# Side-chain recognition between a minibinder and tRNA N6-adenosine threonylcarbamoyltransferase

The target was tRNA N6-adenosine threonylcarbamoyltransferase from Bacteroidota.

Target sequence: MLLSEAESSVLLSHATALMPLIDNHLNKLNLTASDLNAVSVSSGPGSYTGLRIGVSTAKGICHALNIPLISVGSLHAAAWGLKELSGAAGSDLLIPLIDARRMEAFAAIYDSTLKEVRAPHPWIFDVESMDEFGDVRLFLGGSGAAKLKEMFADRDNVLFIDNELHRASFSCKIAFDKFCNSVFESTAYFEPDYGKDFVPGKPVVKGLK

Starting minibinder sequence: GIYLFNFGDDFKALLAFDLEDDEIVEPSSTKNYRVLDVYREDGEIVLEVESEDGEREIRVSSVEELFEVYRELAEES

Here is the predicted structure of the unmutated complex.
Amino acid sequence: MLLSEAESSVLLSHATALMPLIDNHLNKLNLTASDLNAVSVSSGPGSYTGLRIGVSTAKGICHALNIPLISVGSLHAAAWGLKELSGAAGSDLLIPLIDARRMEAFAAIYDSTLKEVRAPHPWIFDVESMDEFGDVRLFLGGSGAAKLKEMFADRDNVLFIDNELHRASFSCKIAFDKFCNSVFESTAYFEPDYGKDFVPGKPVVKGLK
Amino acid sequence: GIYLFNFGDDFKALLAFDLEDDEIVEPSSTKNYRVLDVYREDGEIVLEVESEDGEREIRVSSVEELFEVYRELAEES
Repeated sequence: MLLSEAESSVLLSHATALMPLIDNHLNKLNLTASDLNAVSVSSGPGSYTGLRIGVSTAKGICHALNIPLISVGSLHAAAWGLKELSGAAGSDLLIPLIDARRMEAFAAIYDSTLKEVRAPHPWIFDVESMDEFGDVRLFLGGSGAAKLKEMFADRDNVLFIDNELHRASFSCKIAFDKFCNSVFESTAYFEPDYGKDFVPGKPVVKGLK
Repeated sequence: GIYLFNFGDDFKALLAFDLEDDEIVEPSSTKNYRVLDVYREDGEIVLEVESEDGEREIRVSSVEELFEVYRELAEES
């Protein structure tokens, strides 16, 4: 059950505002950080800066409390949202999209039972991209979907879900399942998928790529 | 956003982050701090922090100290 949600109404830069916001959330519920059982972060793809801030903060808390770190893929959470909002069933497919550039998105394909059919990958779309699915119903949604509406407007089997897919309730079910099944990340070594953004890992500090 | 979840008796609270681009401001000051790495060493939590003036290391031994360090870095920005 979602206890509390705060979207930052103050724009963040690094660690300057994130910890005070977390502390506020906990205090509103008469909780402290020591009451936490796990921390979950997005594993991407997504904003380089956002993922970096989230991961470093999460690692700090997990190290300090000796509690597990959980990751939730951005497309996996979006697919859950597509399933809930579309009512997809049978041979229907769910195609969550995260905007990249031009006519490209990070995309995956899930079946109507939320099993992965095609792993997350960069996908460059053209008018023939959906031909491989024949007349199978396809539910598209996410930040990368809107730019495709005109391209597939004449395809009766391509349906768009316009609702926001970045909701806490979608990711929390995945995180809960991972907690219950002890599917945890290495707090020391976990790194997210930054997607199309530059990924300047620690070994590249000395000026290599 | 920042989310807190409670999942029954065995799981009191899950803290989750999913930060969007429009929640993030590009640093405009040479004093903006970035946390490069966080790890455990010799029973302490070590933060490697970067600013325009270089890197420094901050060590804490409790979650309370960790929150205070982040607050202090935020106030120095």

All structures and effects on binding described here came from computational prediction, and none was measured in a laboratory.

## The binder's first and second strands

The first design carried A16D in the binder's second strand, where the alanine had only grazed target S40. The binder bearing A16D was predicted to hold the target far less well than the starting sequence. It could not be placed on the target with confidence, so its contacts were unknown. Aspartate is costly to remove from water, and this site may have had trouble accommodating either its charge or its extra bulk. The starting sequence remained the parent sequence, meaning the best so far and the basis for the next design.

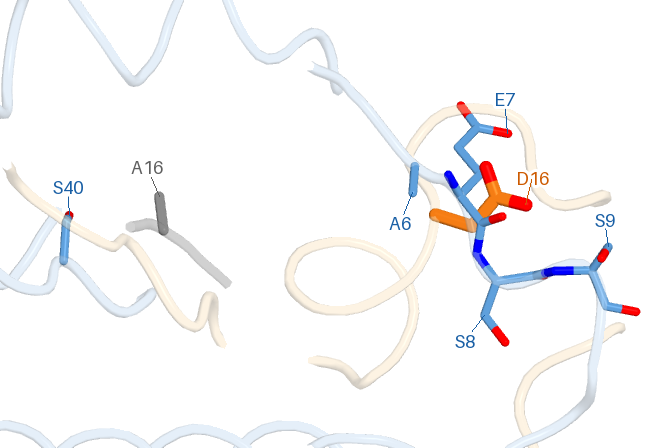
A16D laid onto the parent's pose near target A6, E7, S8, S9 and S40, with the old side chain gray, the new one orange and target residues blue. The close-ups each come from a single predicted structure, whose polar contacts are dashed; only those that persist from model to model count as bonds in the text.

In the same strand, L14I altered a leucine that lay against target A38, V39, S40 and A175. Its predicted effect was to leave binding about as it was. The isoleucine kept A38 and reached target F179, while binder F5 took up the contact with A175. The hydrophobic side chains apparently shared out this surface differently at little net cost, and the substitution was not retained.

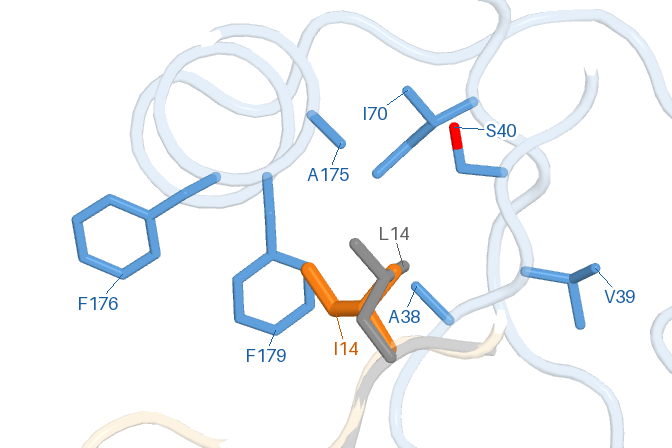
L14I with target A38, V39, S40, A175 and F179.

A16L returned to the binder alanine at the edge of target S40. In this variant, the modelled interaction with the target was weakened. The leucine met target I22, V41, G54 and T57 and made a backbone hydrogen bond with S40, all contacts that belonged to binder F17 in the parent sequence. This suggested that the strand had slipped out of register to house the leucine. Together with A16D, the result pointed to a need for a small residue at position 16.

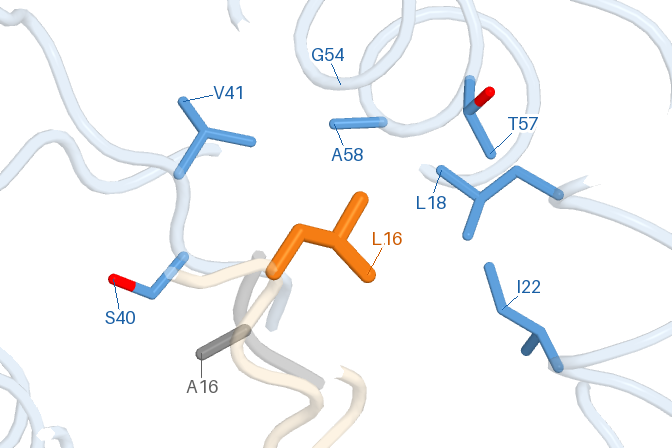
A16L among target I22, S40, V41, G54 and T57.

In the first strand, L4K replaced a leucine that rested on target L26 and L29. The binder bearing L4K was expected to attach less firmly than the parent sequence. The lysine lay against target L29 and L31 and formed backbone hydrogen bonds with L3 and S4, while binder I2 moved from target L18 and L21 to L26 and L29. A charge beside these leucines probably disturbed the strand's packing by more than the new hydrogen bonds could repay.

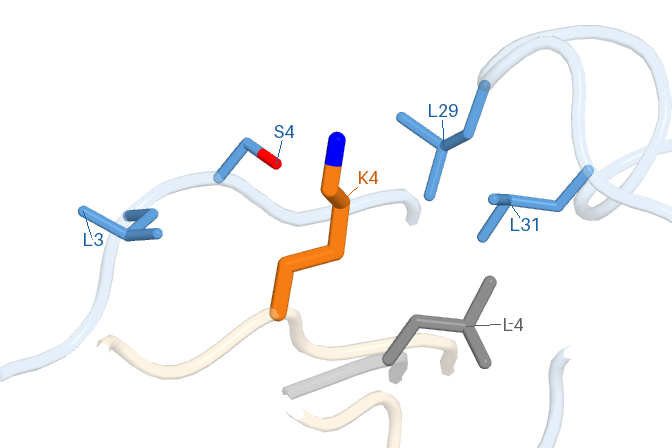
L4K near target L3, S4, L29 and L31, with the old binder laid onto the new pose.

## The fourth strand, the helix and the N-terminal region

I45N changed a fourth-strand isoleucine that sat against target H63 and A64. What it did to predicted binding was to weaken it greatly, and no reliable arrangement of the complex emerged. Asparagine is close to isoleucine in size, but its amide needs hydrogen-bond partners. It may have spoiled a nonpolar contact, unsettled the binder's own sheet, or both.

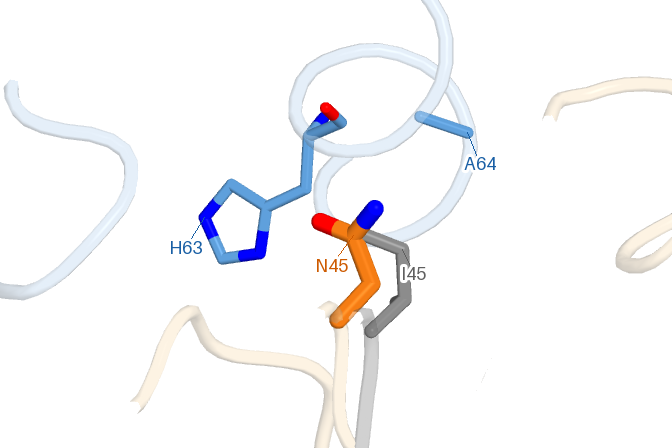
I45N beside target H63 and A64.

The next design combined Y3R/K12F. Binder Y3, in the first strand, had touched target A168, and the loop residue K12 had touched target N37. In the double variant, the computed interaction was weakened. Both contacts survived, and the arginine even added salt bridges with target E5 and E7, although binder V63 lost target A33. Ion pairs near solvent often yield little, but the loss could not be assigned to either substitution alone.

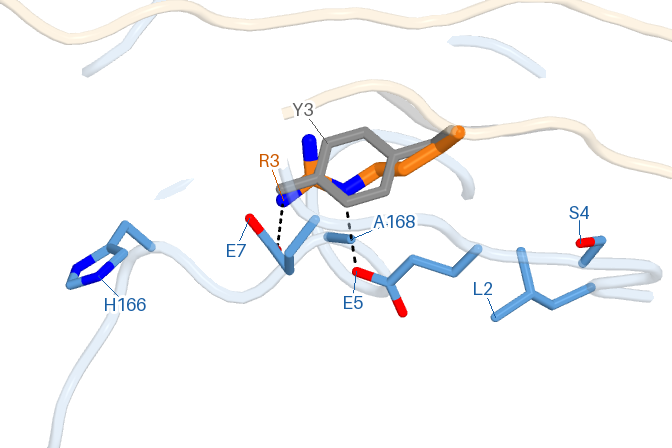
Y3R with target E5, E7 and A168.

In the binder's helix, F67P removed a ring that spanned target M19, I22, D23 and A33. The binder bearing F67P was predicted to bind far worse than the parent sequence, and its position on the target was uncertain. Proline lacks the backbone amide hydrogen that a helix relies on, so it probably distorted the helix as well as removing a broad packing surface.

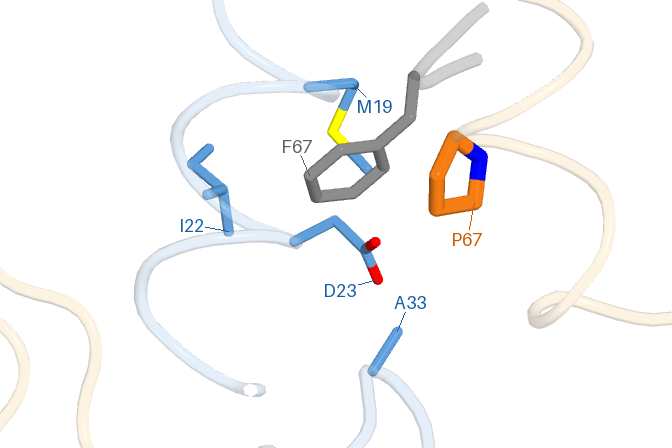
F67P facing target M19, I22, D23 and A33.

F5K exchanged another phenylalanine, this one in the first strand and in contact with target L2, A168 and C172. Its computed effect was to leave binding essentially unchanged. The lysine kept C172 and formed a salt bridge with target E5, while binder Y3 gained a hydrogen bond to E5 and contacts with target S169 and C172. With an acidic partner within reach, these gains seemed to offset the lost ring. The parent sequence kept its phenylalanine.

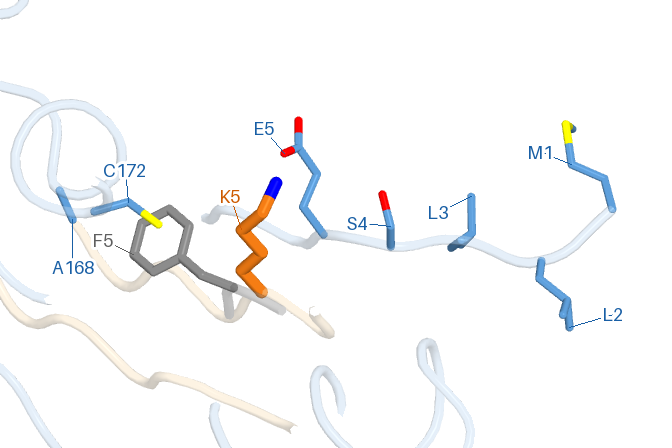
F5K with target L2, E5, A168 and C172.

K12A shortened the binder loop lysine that leaned on target N37, this time with no accompanying change. In the K12A variant, the predicted interaction was weakened. Alanine still touched N37 and no other contact changed, so the contacts offered no explanation. Both designs that removed this lysine fared worse, which hinted at a role for its charge or its influence on the loop's shape.

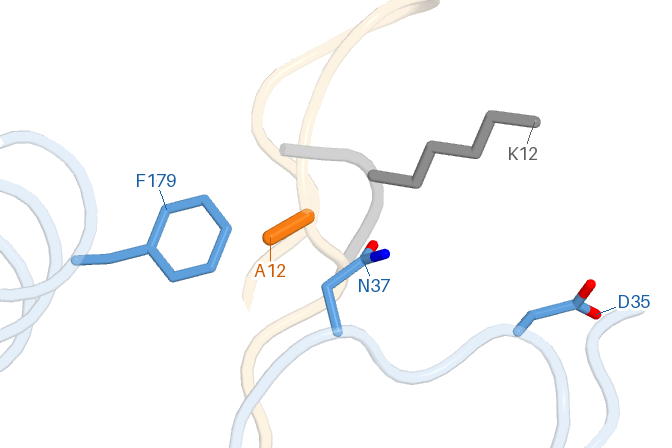
K12A near target D35, N37 and F179.

## The long loop, the third and fifth strands and the helix

P27E altered a proline that lay against target H14, in the long loop after the binder's second strand. The binder bearing P27E was modelled as holding the target less well than the parent sequence. The glutamate touched target S13 instead, and binder F7 gained target L2. Proline restricts backbone motion, so its removal may have left the loop less prepared for binding.

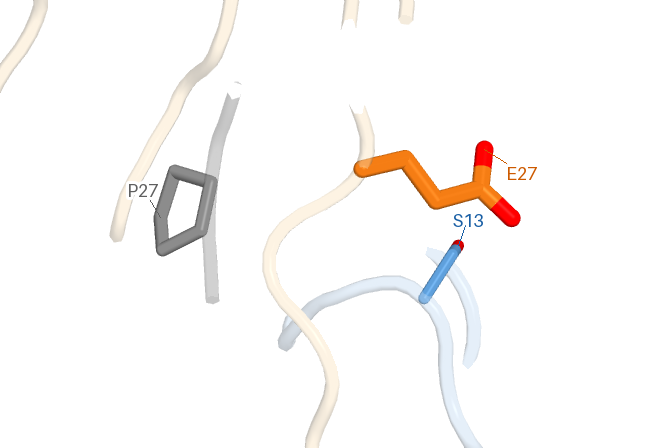
P27E beside target S13, with the old binder laid onto the new pose.

R34E reversed the charge of a third-strand arginine that had no persistent contact with the target. What this did to predicted binding was to strengthen it. The glutamate formed a salt bridge with target R52, and binder V25 gained a contact with target S13. The likely reason was that an attraction to R52 had replaced a possible repulsion between two arginines. R34E became part of the parent sequence.

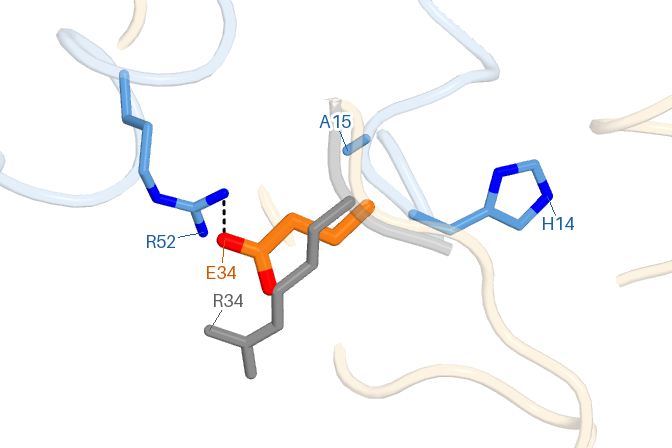
R34E with target H14, A15 and R52.

On that background, V63I/L73M changed two helix residues. Binder V63 had nestled against target A33, A64 and L65, and L73 against target T16. In this variant, the modelled interaction was strengthened. Isoleucine kept the valine's partners and also reached target I61, while methionine stayed on T16. Some contacts lapsed elsewhere, including that of binder F67 with target I22. Fuller occupation of a hydrophobic recess by I63 was a plausible cause, but neither substitution was examined alone. Both were carried forward.

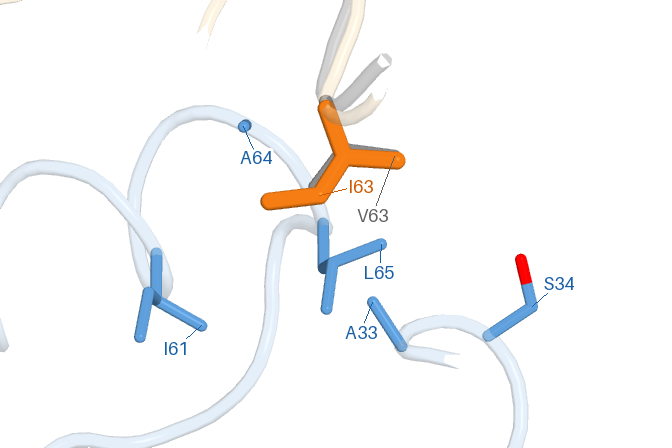
V63I among target A33, I61, A64 and L65.

E55Q neutralized a fifth-strand glutamate that made no lasting contact with the target. The binder bearing E55Q was predicted to stick better than the parent sequence. The glutamine found no steady partner either. Elsewhere, binder I2 gained target H25, binder F11 traded target L31 for N37 and F176, and binder L14 lost target A175. These shifts did not clearly explain the gain, which may have been an indirect effect of removing a charge. E55Q joined the parent sequence.

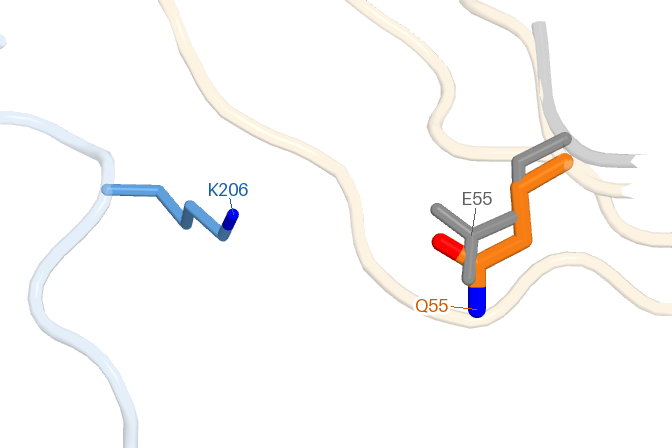
E55Q with target K206.

## The loops, the chain ends and the adjoining strands

E20L placed a hydrophobic residue in the long loop, where the glutamate had only brushed target H166. Its expected effect was to weaken binding. The leucine settled against H166, and binder L14 and P27 regained target A175 and H14 respectively, while binder F5 lost target A168. The added packing thus brought no net benefit, perhaps because this position was exposed enough to prefer a charged side chain.

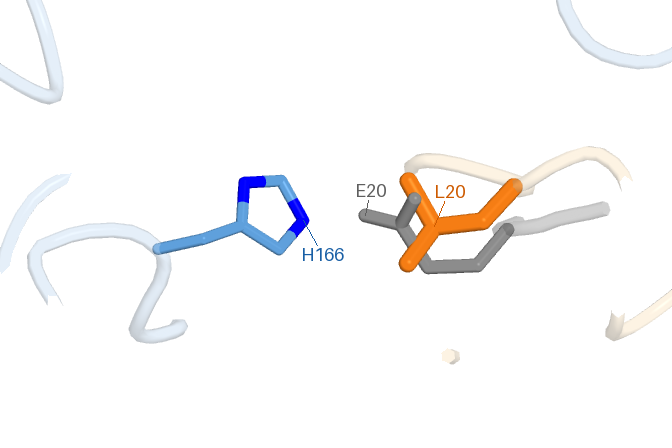
E20L beside target H166.

I2K/L19D put charges at two hydrophobic positions. Binder I2, in the first strand, had been surrounded by target V10, L18, L21, I22 and H25, with a backbone hydrogen bond to S8. Binder L19, in the long loop, had met target L12, L18, G50 and I53. In the double variant, the computed interaction was greatly weakened. The binder shifted, so that K2 paired with target E164, D19 came near the like charge of target E7, and binder A13 lost its hydrogen bonds to target N37. The original nonpolar sites probably could not accommodate charge, although each substitution's share was unknown.

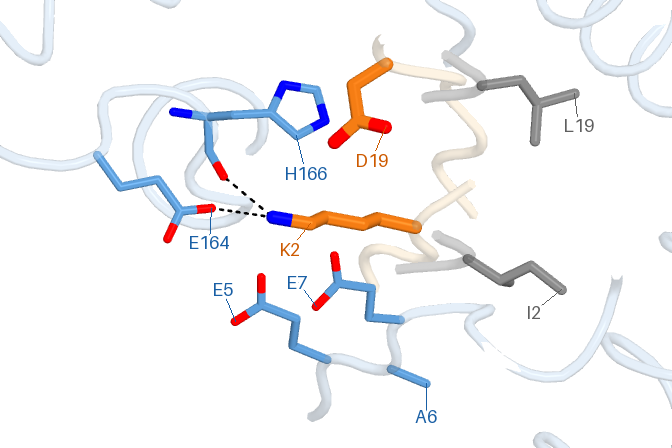
I2K/L19D near target E7, E164 and H166, with the old binder laid onto the new pose.

At the binder's C-terminus, S77H enlarged a serine that touched target H14. The binder bearing S77H was predicted to adhere less well than the parent sequence. The histidine kept that contact and added a hydrogen bond to H14, while binder I2 lost target H25. The local contacts did not account for the decline, though a hydrogen bond at a mobile chain end may be worth little.

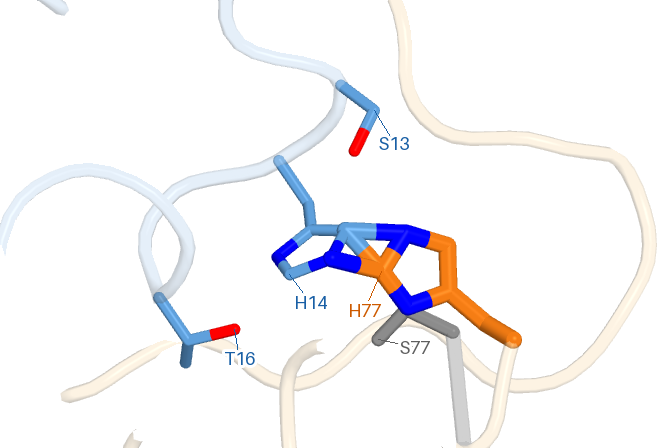
S77H with target S13, H14 and T16.

F7V/E48D shortened two side chains. Binder F7, in the loop after the first strand, had covered target M1, L2, C172 and F176, whereas E48, in the fourth strand, had no regular target partner. The pair's effect on modelled binding was to weaken it severely. The binder sat differently, with V7 against target N37 and F179 and D48 in a salt bridge with target K206. Valine was plausibly too small to stand in for the ring, but a contribution from E48D could not be excluded.

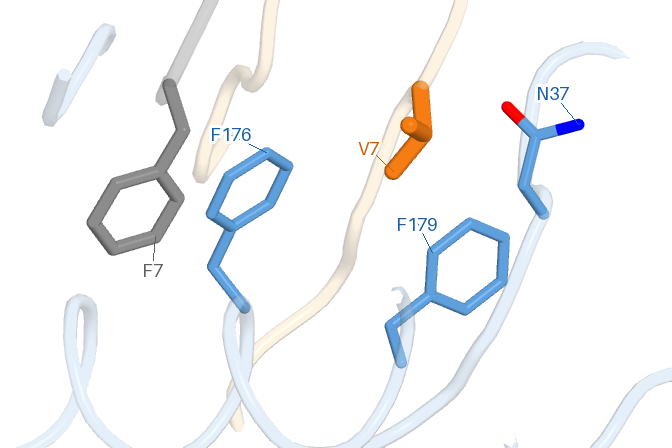
F7V near target N37, F176 and F179, with the old binder laid onto the new pose.

In the second strand, F17S replaced a phenylalanine enclosed by target L18, I22, V39, V41, G54, T57 and A58. In the F17S variant, the predicted interaction was greatly weakened. The binder moved, leaving the serine in only glancing contact with target A6 and E7. Binder Y3 now hydrogen-bonded to the backbone of target S40, and binder I2 lost target L18, L21 and H25. A small polar side chain presumably could not fill the hydrophobic pocket that had fixed the binder's position.

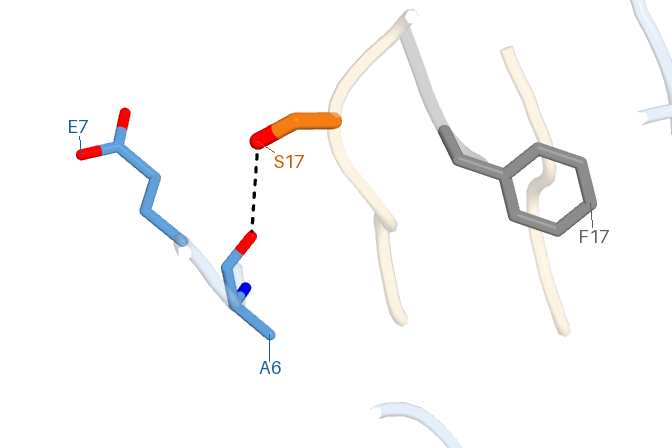
F17S near target A6 and E7, with the old binder laid onto the new pose.

## The interface as a whole

The best design carried R34E/E55Q/V63I/L73M. It was predicted to bind far better than the starting sequence, and its interface was modelled with confidence.

Final minibinder sequence: GIYLFNFGDDFKALLAFDLEDDEIVEPSSTKNYEVLDVYREDGEIVLEVESEDGQREIRVSSIEELFEVYREMAEES

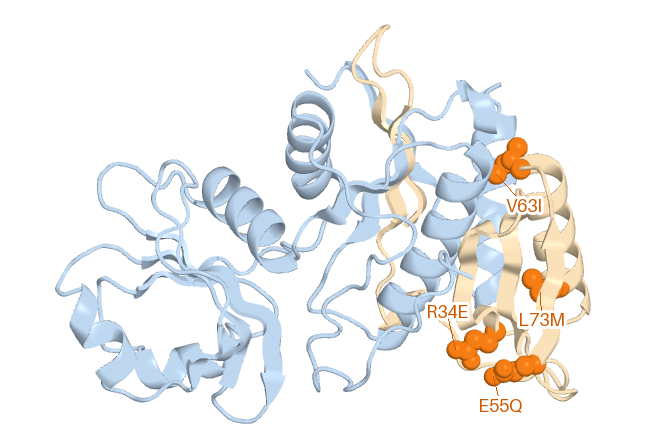
The final complex, with the target pale blue, the binder pale orange and the side chains that differ from the start as orange spheres.

The predictions favored a binder whose first two strands paired with the target's backbone and were anchored by hydrophobic side chains. They called for a large nonpolar residue at binder position 17, in the pocket around target I22, V41 and T57, and a small one at 16. They also favored leucine at 4 against target L26 and L29, isoleucine at 45 against target H63 and A64, and an unbroken helix presenting F67 to target M19. Binder I2, F7 and L19 appeared to be anchors too, although the evidence came only from paired substitutions.

Around these positions, the predictions preferred an acidic residue at binder position 34 opposite target R52, the combination of I63 and M73, and glutamine over glutamate at 55. Binder K12, E20, P27 and S77 did better than the replacements tried, while isoleucine at 14 and lysine at 5 were tolerated. The changes to avoid were charged or polar residues in nonpolar sites that offered them no partner, smaller anchors, added bulk at 16 and proline within the helix. A new salt bridge or hydrogen bond did not by itself ensure stronger predicted binding, and the designs that improved all left the hydrophobic anchors in place.